# Designing a nanobody against a YcfA family protein

How does a binder hold a surface that is both oily and charged? This site on a YcfA family protein mixes leucines and phenylalanines on helices with acidic and basic side chains, beside a loop rich in carboxylates. Covering nonpolar groups is generally favorable, but taking water away from a charge is costly unless a partner replaces it.

Target sequence: MGKYEKLLFQILRGSSDANISFSDLVKLLSHFGFEMRVKGSHHIFRKDGVEERPNLQKEGSKAKPYQVKQVRNLILKYKLGDEE

Starting nanobody: QVQLVESGGGLVQAGGSLRLSCAASESISSIGAMGWFRQAPGPEREFVATIYTVGDLTYYRNSVKGRFTISRDNAKNTVYLQMNNMKPEDTAVYYCAAGGLFAPRRVEKYDYWGQGTQVTVSS

Folding the sequences together gives this model.
């Protein structure tokens, strides 16, 4: 299982939300095709077909559990990875 | 190494139903994704359905959506494909596959494969 597959698995399980790297979370969103803009510490994401525009503020090396939950909910709501 | 064993294939009349099973040699909760591909005469295996072994994610080929249902039983290490309202074009060898967590529709992302089970739909 590759690095981002392991990360996705961790996020979907929901048991390790406090131990997710912020940079890895950002790269996962990029891997799902989100466009990112950085404004200060804010990382703002957009993807065609996704209503939400997540705004993840970096506050250290680890993502906050609520940011991980936000990303998990987007994956589930839109079935991210369902692209041919 | 994960070993996958399919069962439940056979002959069915158009409009009928079959249920395929895929038993895994390891806990499916550690595998990521499991799914079904099919191969009619021709070179390529065609995506049918995939279920993630954690979370509530399922993916279907458009032509089977509403007719086929993929499900899992983690306690039995088994994934099921319930095929209803079957059509002659569903005739194929059906393969169980494991992997594909990021790209559930892409055949090349699946690392482990069963030997296949023949499904034939007579008109």
């Amino acid at each position: 299982m590759g690095k981002y597959e392991k990360l996705l698995f961790q996020i979907l399980r929901g048991s390790s939300d406090a131990n997710i790297s912020f940079s890895d979370l950002v790269k996962l969103l990029s891997h799902f095709g989100f466009e990112m803009r950085v404004k200060g510490s804010h990382h703002i994401f957009r993807k065609d077909g996704v209503e939400e525009r997540p705004n993840l503020q970096k506050e250290g090396s680890k993502a906050k559990p609520y940011q991980v939950k936000q990303v998990r909910n987007l994956i589930l709501k839109y079935k991210l990875g369902d692209e041919e | 190494q994960v070993q996958l064993v399919e069962s439940g294939g056979g002959l069915v009349q158009a409009g009928g139903s079959l249920r395929l099973s895929c038993a895994a040699s390891e806990s499916i909760s550690s595998i990521g994704a499991m799914g079904w591909f099919r191969q009619a005469p021709g070179p390529e295996r065609e995506f049918v359905a995939t279920i993630y072994t954690v979370g509530d994610l399922t993916y279907y080929r458009n032509s089977v959506k509403g007719r086929f249902t993929i499900s899992r039983d983690n306690a039995k290490n088994t994934v099921y494909l319930q095929m209803n309202n079957m059509k002659p074009e569903d005739t194929a060898v059906y393969y169980c596959a494991a992997g594909g967590l990021f790209a559930p529709r892409r055949v090349e992302k699946y690392d482990y494969w069963g030997q296949g089970t023949q499904v034939t739909v007579s008109s």

All structures and outcomes here are computed predictions, and none comes from an experiment. Numbering runs sequentially along each chain, not by an antibody scheme, and CDR1, CDR2 and CDR3 are the nanobody's binding loops. Each variant is built from and compared with the baseline, the best design so far.

1. Q: The starting design has no reliable placement on the target, so its contacts are unknown. What does L101Y, an aromatic substitution in CDR3, do? A: The variant is predicted to bind more weakly. It also lacks a reliable placement, so no contact explains the result.

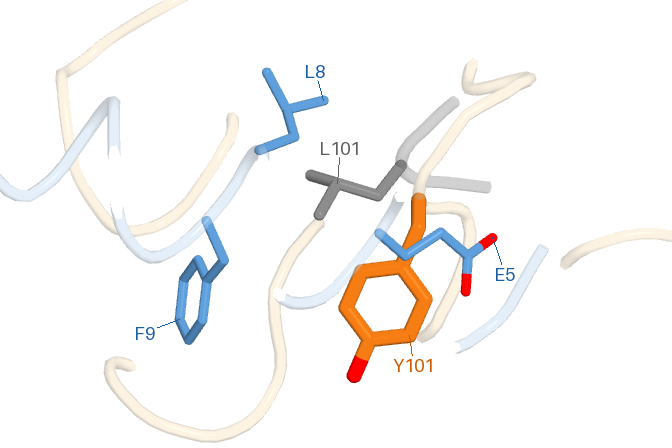
L101Y near target Glu5, Leu8 and Phe9, with the old side chain gray, the new one orange and target residues blue. Here and below, any dashes link polar atoms that lie close in one sampled model; the text follows the consensus of the predictions, so the two can differ.

2. Q: What about S29D in CDR1 together with Y59H in CDR2, where the original partners are likewise unknown? A: Predicted binding is weaker. The pose remains uncertain, and the effects of the two substitutions cannot be separated.

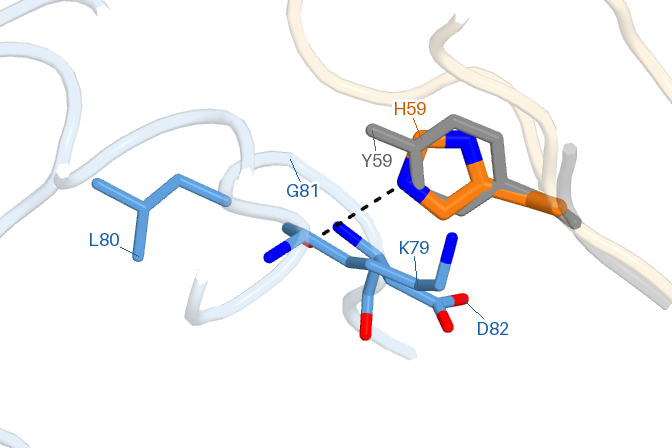
Y59H beside target Lys79, Leu80, Gly81 and Asp82.

3. Q: How does L101I fare, keeping the nonpolar character of binder Leu101 but moving its branch toward the backbone? A: It is predicted to bind more weakly than the start, with no dependable structure to show why.

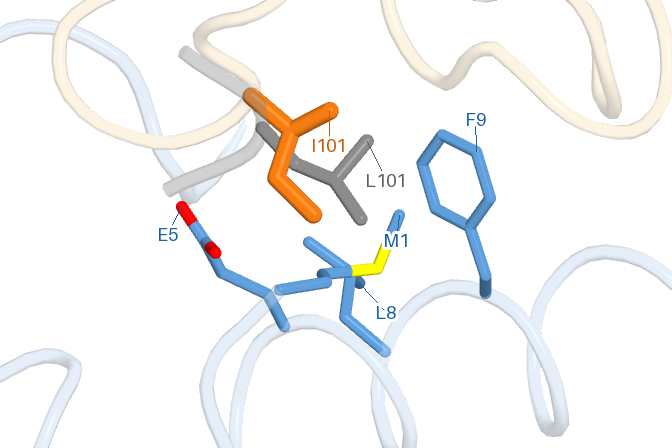
L101I with target Met1, Glu5, Leu8 and Phe9.

4. Q: F102N exchanges a CDR3 ring, its contacts still unknown, for a small polar amide. What follows? A: The model has this variant binding more weakly. Lost nonpolar surface may matter, but the pose is too uncertain to tell.

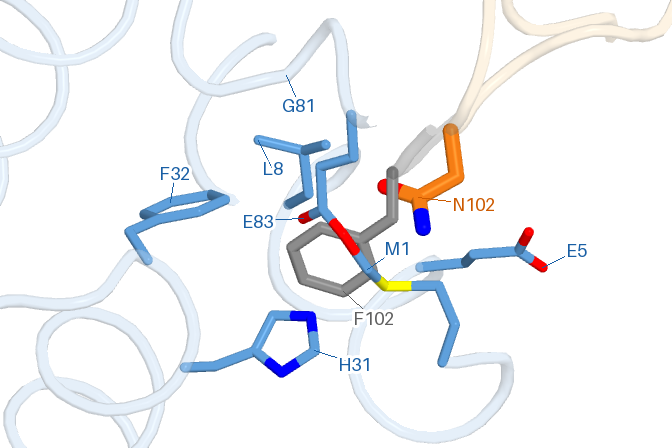
F102N among target residues including Leu8, His31 and Phe32.

5. Q: Y59F removes a hydroxyl in CDR2, and A103R adds a positive charge in CDR3. Neither old residue has known contacts. How does the pair fare? A: This variant is predicted to bind more tightly and becomes the baseline. A credible pose appears, with binder Phe59 against target Lys79 and Asp82. Binder Arg103 makes a salt bridge to target Glu83 and a hydrogen bond between its backbone and that of Gly81. Charge pairing plausibly helps, though this comparison cannot credit either substitution alone.

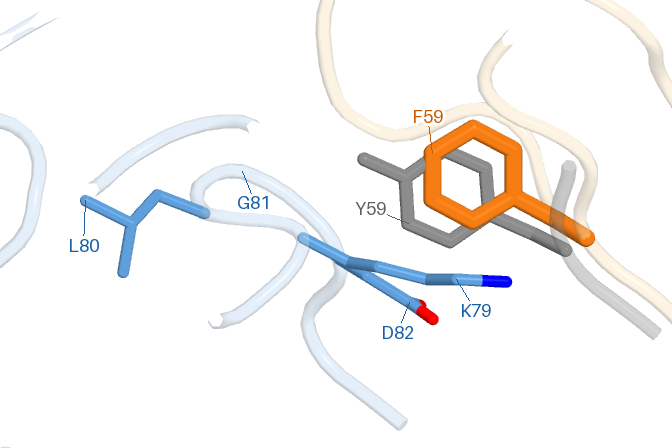
Y59F alongside the target stretch from Lys79 to Asp82.

6. Q: Binder Gly100, in CDR3, only grazes target Glu5. What happens with G100E? A: Weaker binding is predicted. The new glutamate lies against Glu5, as binder Leu101 now does too. Repulsion between the neighboring carboxylates, or the loss of glycine's flexibility, probably outweighs the added contact.

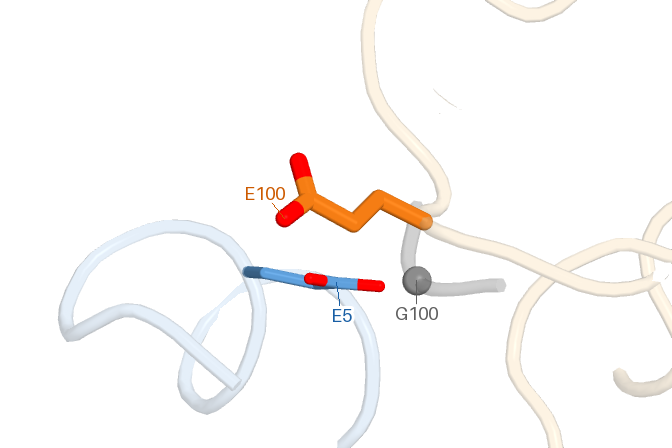
G100E next to target Glu5.

7. Q: Binder Ser29, in CDR1, makes glancing contact with target Phe9 and Arg13. What does S29F bring? A: The variant is predicted to bind far more tightly and is the new baseline. Yet Phe29 only brushes Phe9, and binder Arg103 loses its backbone hydrogen bond to target Gly81. These contacts do not explain so large a gain.

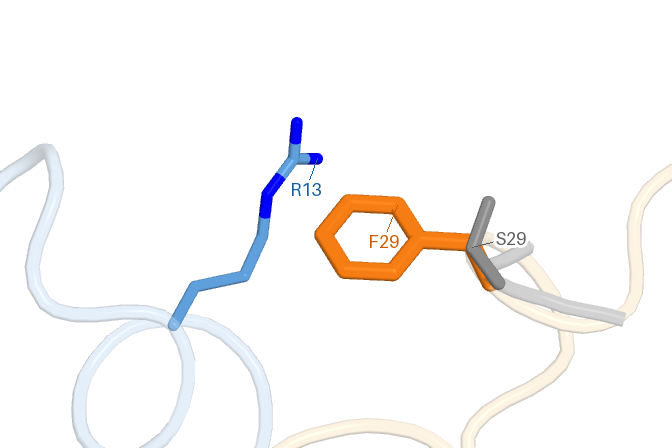
S29F shown with target Arg13.

8. Q: In CDR1, binder Phe29 and Gly32 each lightly touch target Phe9. What if F29W and G32Y enlarge both? A: The pair is expected to bind more weakly. Trp29 has no persistent partner, although Tyr32 settles against Phe9, binder Leu57 meets target Leu12, and binder Arg103 regains its backbone bond to target Gly81. Added contacts need not improve a design, and neither substitution can be singled out.

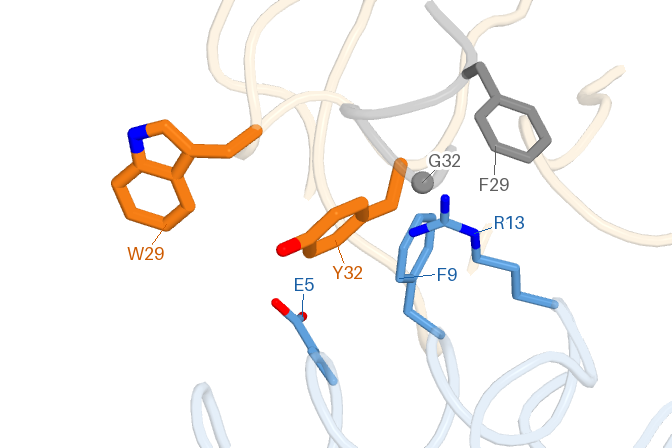
G32Y and F29W with target Glu5, Phe9 and Arg13.

9. Q: Binder Phe29 skims target Phe9, while its CDR1 neighbor Ile31 skims Met1 and Phe9. What if F29N and I31V shrink both? A: Modelled binding weakens. Asn29 lightly reaches Phe9 and Arg13, and Val31 keeps only a faint contact with Met1. Reduced nonpolar surface at either position could be responsible.

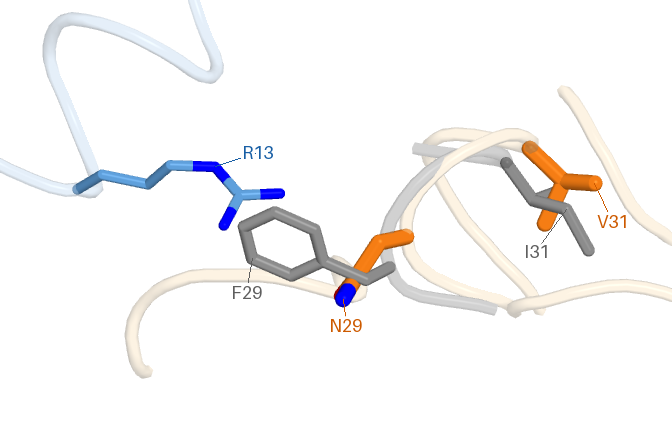
F29N and I31V with target Arg13, the old binder overlaid on the new pose.

10. Q: Binder Phe102 in CDR3 nestles among target Leu8, Leu28, His31 and Phe32. What is the effect of F102G? A: The variant is predicted to bind far more weakly, and its placement becomes uncertain. Removing the side chain likely leaves a largely hydrophobic pocket empty and may loosen the loop.

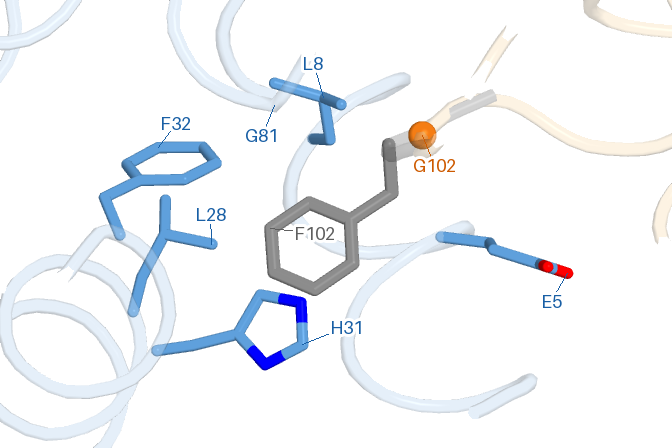
F102G amid target residues including Leu8, Leu28, His31 and Phe32.

11. Q: Binder Arg103 now donates a hydrogen bond to the backbone of target His31 and pairs with Glu83. What does the reversal R103A do? A: Much weaker binding is predicted. Ala103 has a backbone hydrogen bond to target Gly81 but neither of arginine's interactions. This isolates the value of Arg103 in the current baseline, which probably comes from its reach and charged tip.

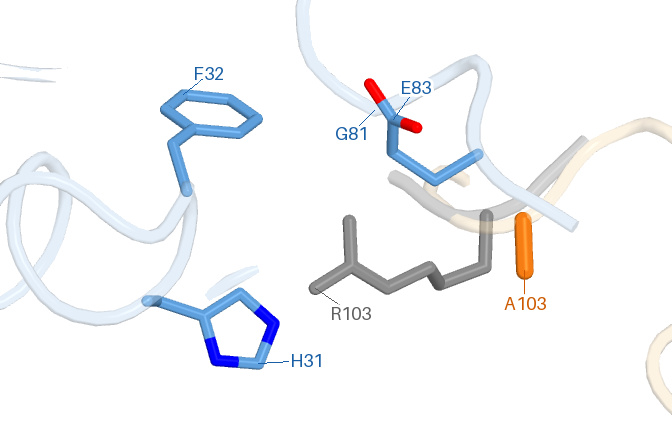
R103A with target His31, Phe32, Gly81 and Glu83.

12. Q: Binder Leu101 rests against target Glu5, Leu8 and Phe9. How does L101I fare in this baseline? A: Again it is predicted to bind more weakly. Ile101 keeps Glu5 and Leu8 but loses Phe9, suggesting that shape matters here as well as hydrophobicity.

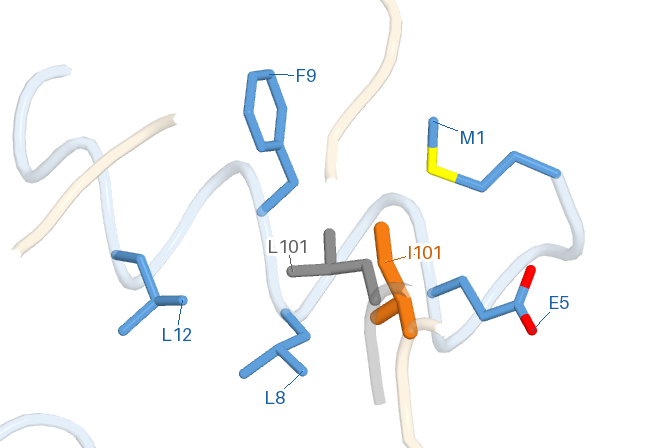
L101I near target residues including Glu5, Leu8 and Phe9.

13. Q: The ring of binder Phe59 lies along target Lys79 and Asp82. What comes of F59P? A: Predicted binding is far weaker, and no trustworthy pose remains. Proline removes both the ring and a backbone hydrogen bond donor, so lost packing and local distortion are each plausible causes.

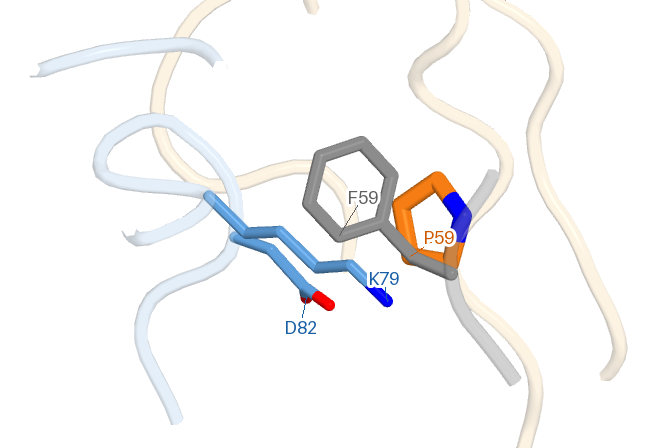
F59P beside target Lys79 and Asp82.

14. Q: Binder Arg105, in CDR3, forms a salt bridge with target Asp82 and leans on Glu84. What does R105S change? A: This variant is expected to bind much more weakly and cannot be placed with confidence. A short, neutral serine presumably cannot replace arginine's attraction to the acidic loop.

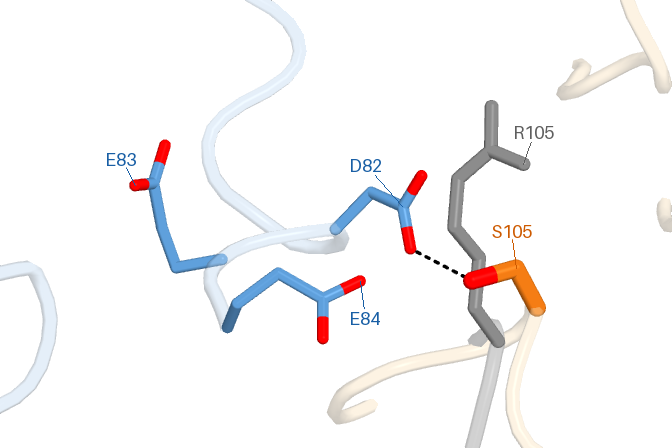
R105S with target Asp82, Glu83 and Glu84.

15. Q: Binder Tyr52, in CDR2, sits against target Leu12. How does Y52T, which keeps a hydroxyl but no ring, compare? A: It binds far more weakly in the prediction, without a settled pose. Threonine is probably too short to cover the leucine as the ring does.

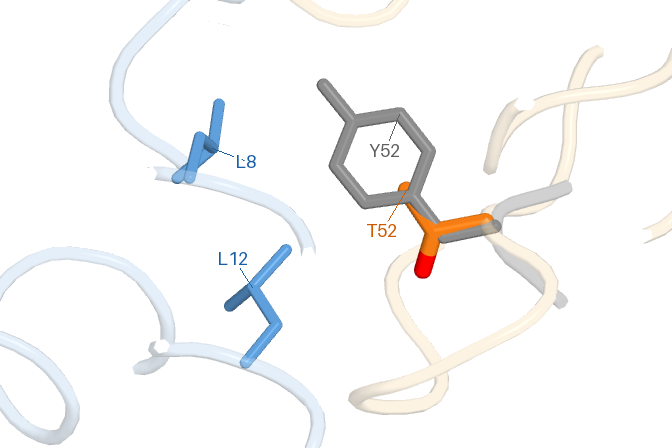
Y52T near target Leu8 and Leu12.

16. Q: Binder Val54, also in CDR2, contacts target Phe9, Leu12 and Arg13. What about V54K? A: The model predicts much weaker binding and offers no reliable placement. Lysine would bring a charge onto nonpolar residues and close to the positive Arg13, both likely penalties.

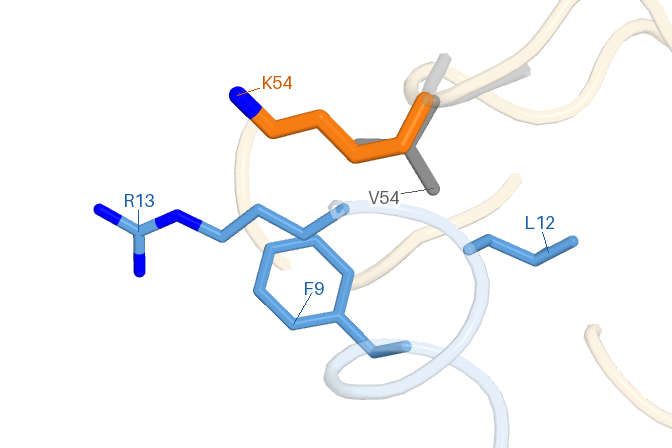
V54K with target Phe9, Leu12 and Arg13.

17. Q: Binder Phe102 contacts target Leu8, Leu28, His31 and Phe32. What results from the aliphatic substitution F102L? A: The variant is predicted to bind more tightly and takes over as the baseline. Leu102 keeps Leu8 and Phe32, gives up Leu28 and His31, and adds target Glu5. Given the losses with glycine and asparagine, the position seems to need hydrophobic bulk, which leucine may fit in more comfortably than a rigid ring.

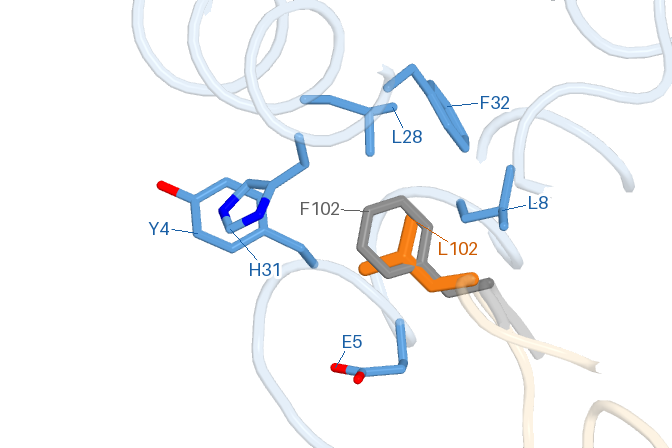
F102L among target Tyr4, Glu5, Leu8, Leu28, His31 and Phe32.

18. Q: Binder Gly100 has no consistent target contact in this baseline. What does G100V do? A: Far weaker binding is predicted. Val100 meets target Met1 and Glu5, binder Lys109 forms a salt bridge with Glu5, binder Pro104 meets target Asp82, and the backbone bond from binder Arg103 to target Gly81 returns. These gains do not explain the loss. Since glutamate also loses here, the loop may depend on a conformation that glycine adopts more easily.

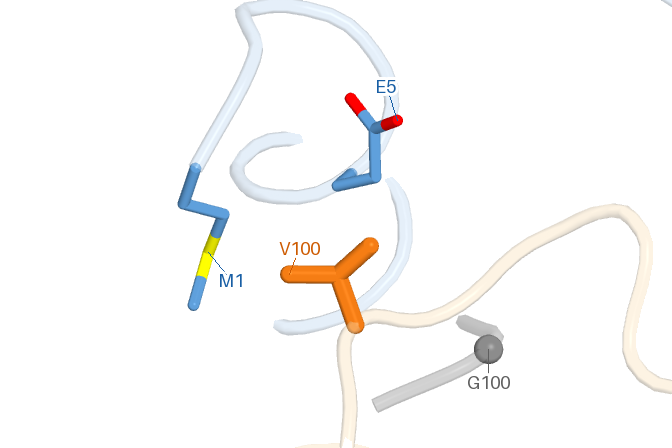
G100V with target Met1 and Glu5, the old binder overlaid on the new pose.

19. Q: Binder Gly32 is just within reach of target Phe9. How does G32I fare? A: It is predicted to bind much more weakly, and the pose becomes unreliable. A bulky side chain may crowd or reshape CDR1, which would also fit the loss of the variant containing G32Y.

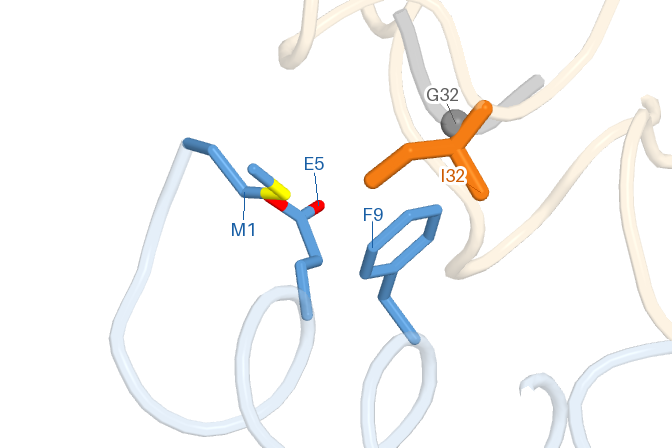
G32I near target Met1, Glu5 and Phe9.

The best design is variant 17, which carries S29F, Y59F, F102L and A103R. It has a confidently modelled interface and is predicted to bind far more tightly than the start.

Final nanobody: QVQLVESGGGLVQAGGSLRLSCAASESIFSIGAMGWFRQAPGPEREFVATIYTVGDLTFYRNSVKGRFTISRDNAKNTVYLQMNNMKPEDTAVYYCAAGGLLRPRRVEKYDYWGQGTQVTVSS

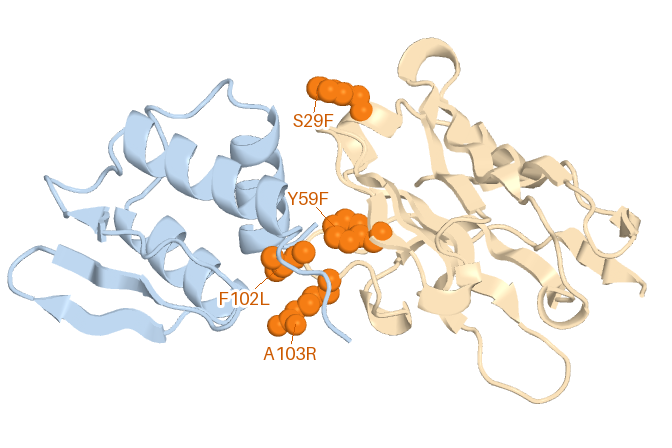
The final complex, with the target pale blue, the binder pale orange and side chains that differ from the start as orange spheres.

What does this target want from a binder? On its helices, the predictions favor well-fitted nonpolar surfaces. Binder Tyr52 covers target Leu8 and Leu12, binder Val54 meets Phe9, Leu12 and Arg13, and binder Leu101 and Leu102 share Glu5 and Leu8 while reaching Phe9 and Phe32 respectively. Phenylalanine is also favored at binder position 29. It lies against target Arg13 in the final model, though the reason for its benefit is unclear.

Toward the target's acidic loop, the predictions favor a ring at binder position 59, against Lys79 and Asp82, and arginines at 103 and 105. In the final model, Arg105 forms salt bridges with target Asp82 and Glu84, while Arg103 holds the backbone of target His31 without its earlier bridge to Glu83. Binder Leu57, Thr58 and Pro104 also contact this loop, but no variant tests them.

The predictions argue against shortening those arginines, stripping the nonpolar bulk from binder positions 52 or 102, or placing lysine at 54, proline at 59, or isoleucine or tyrosine at 101. They favor keeping glycine at 32 and 100, even where a larger side chain would touch more of the target.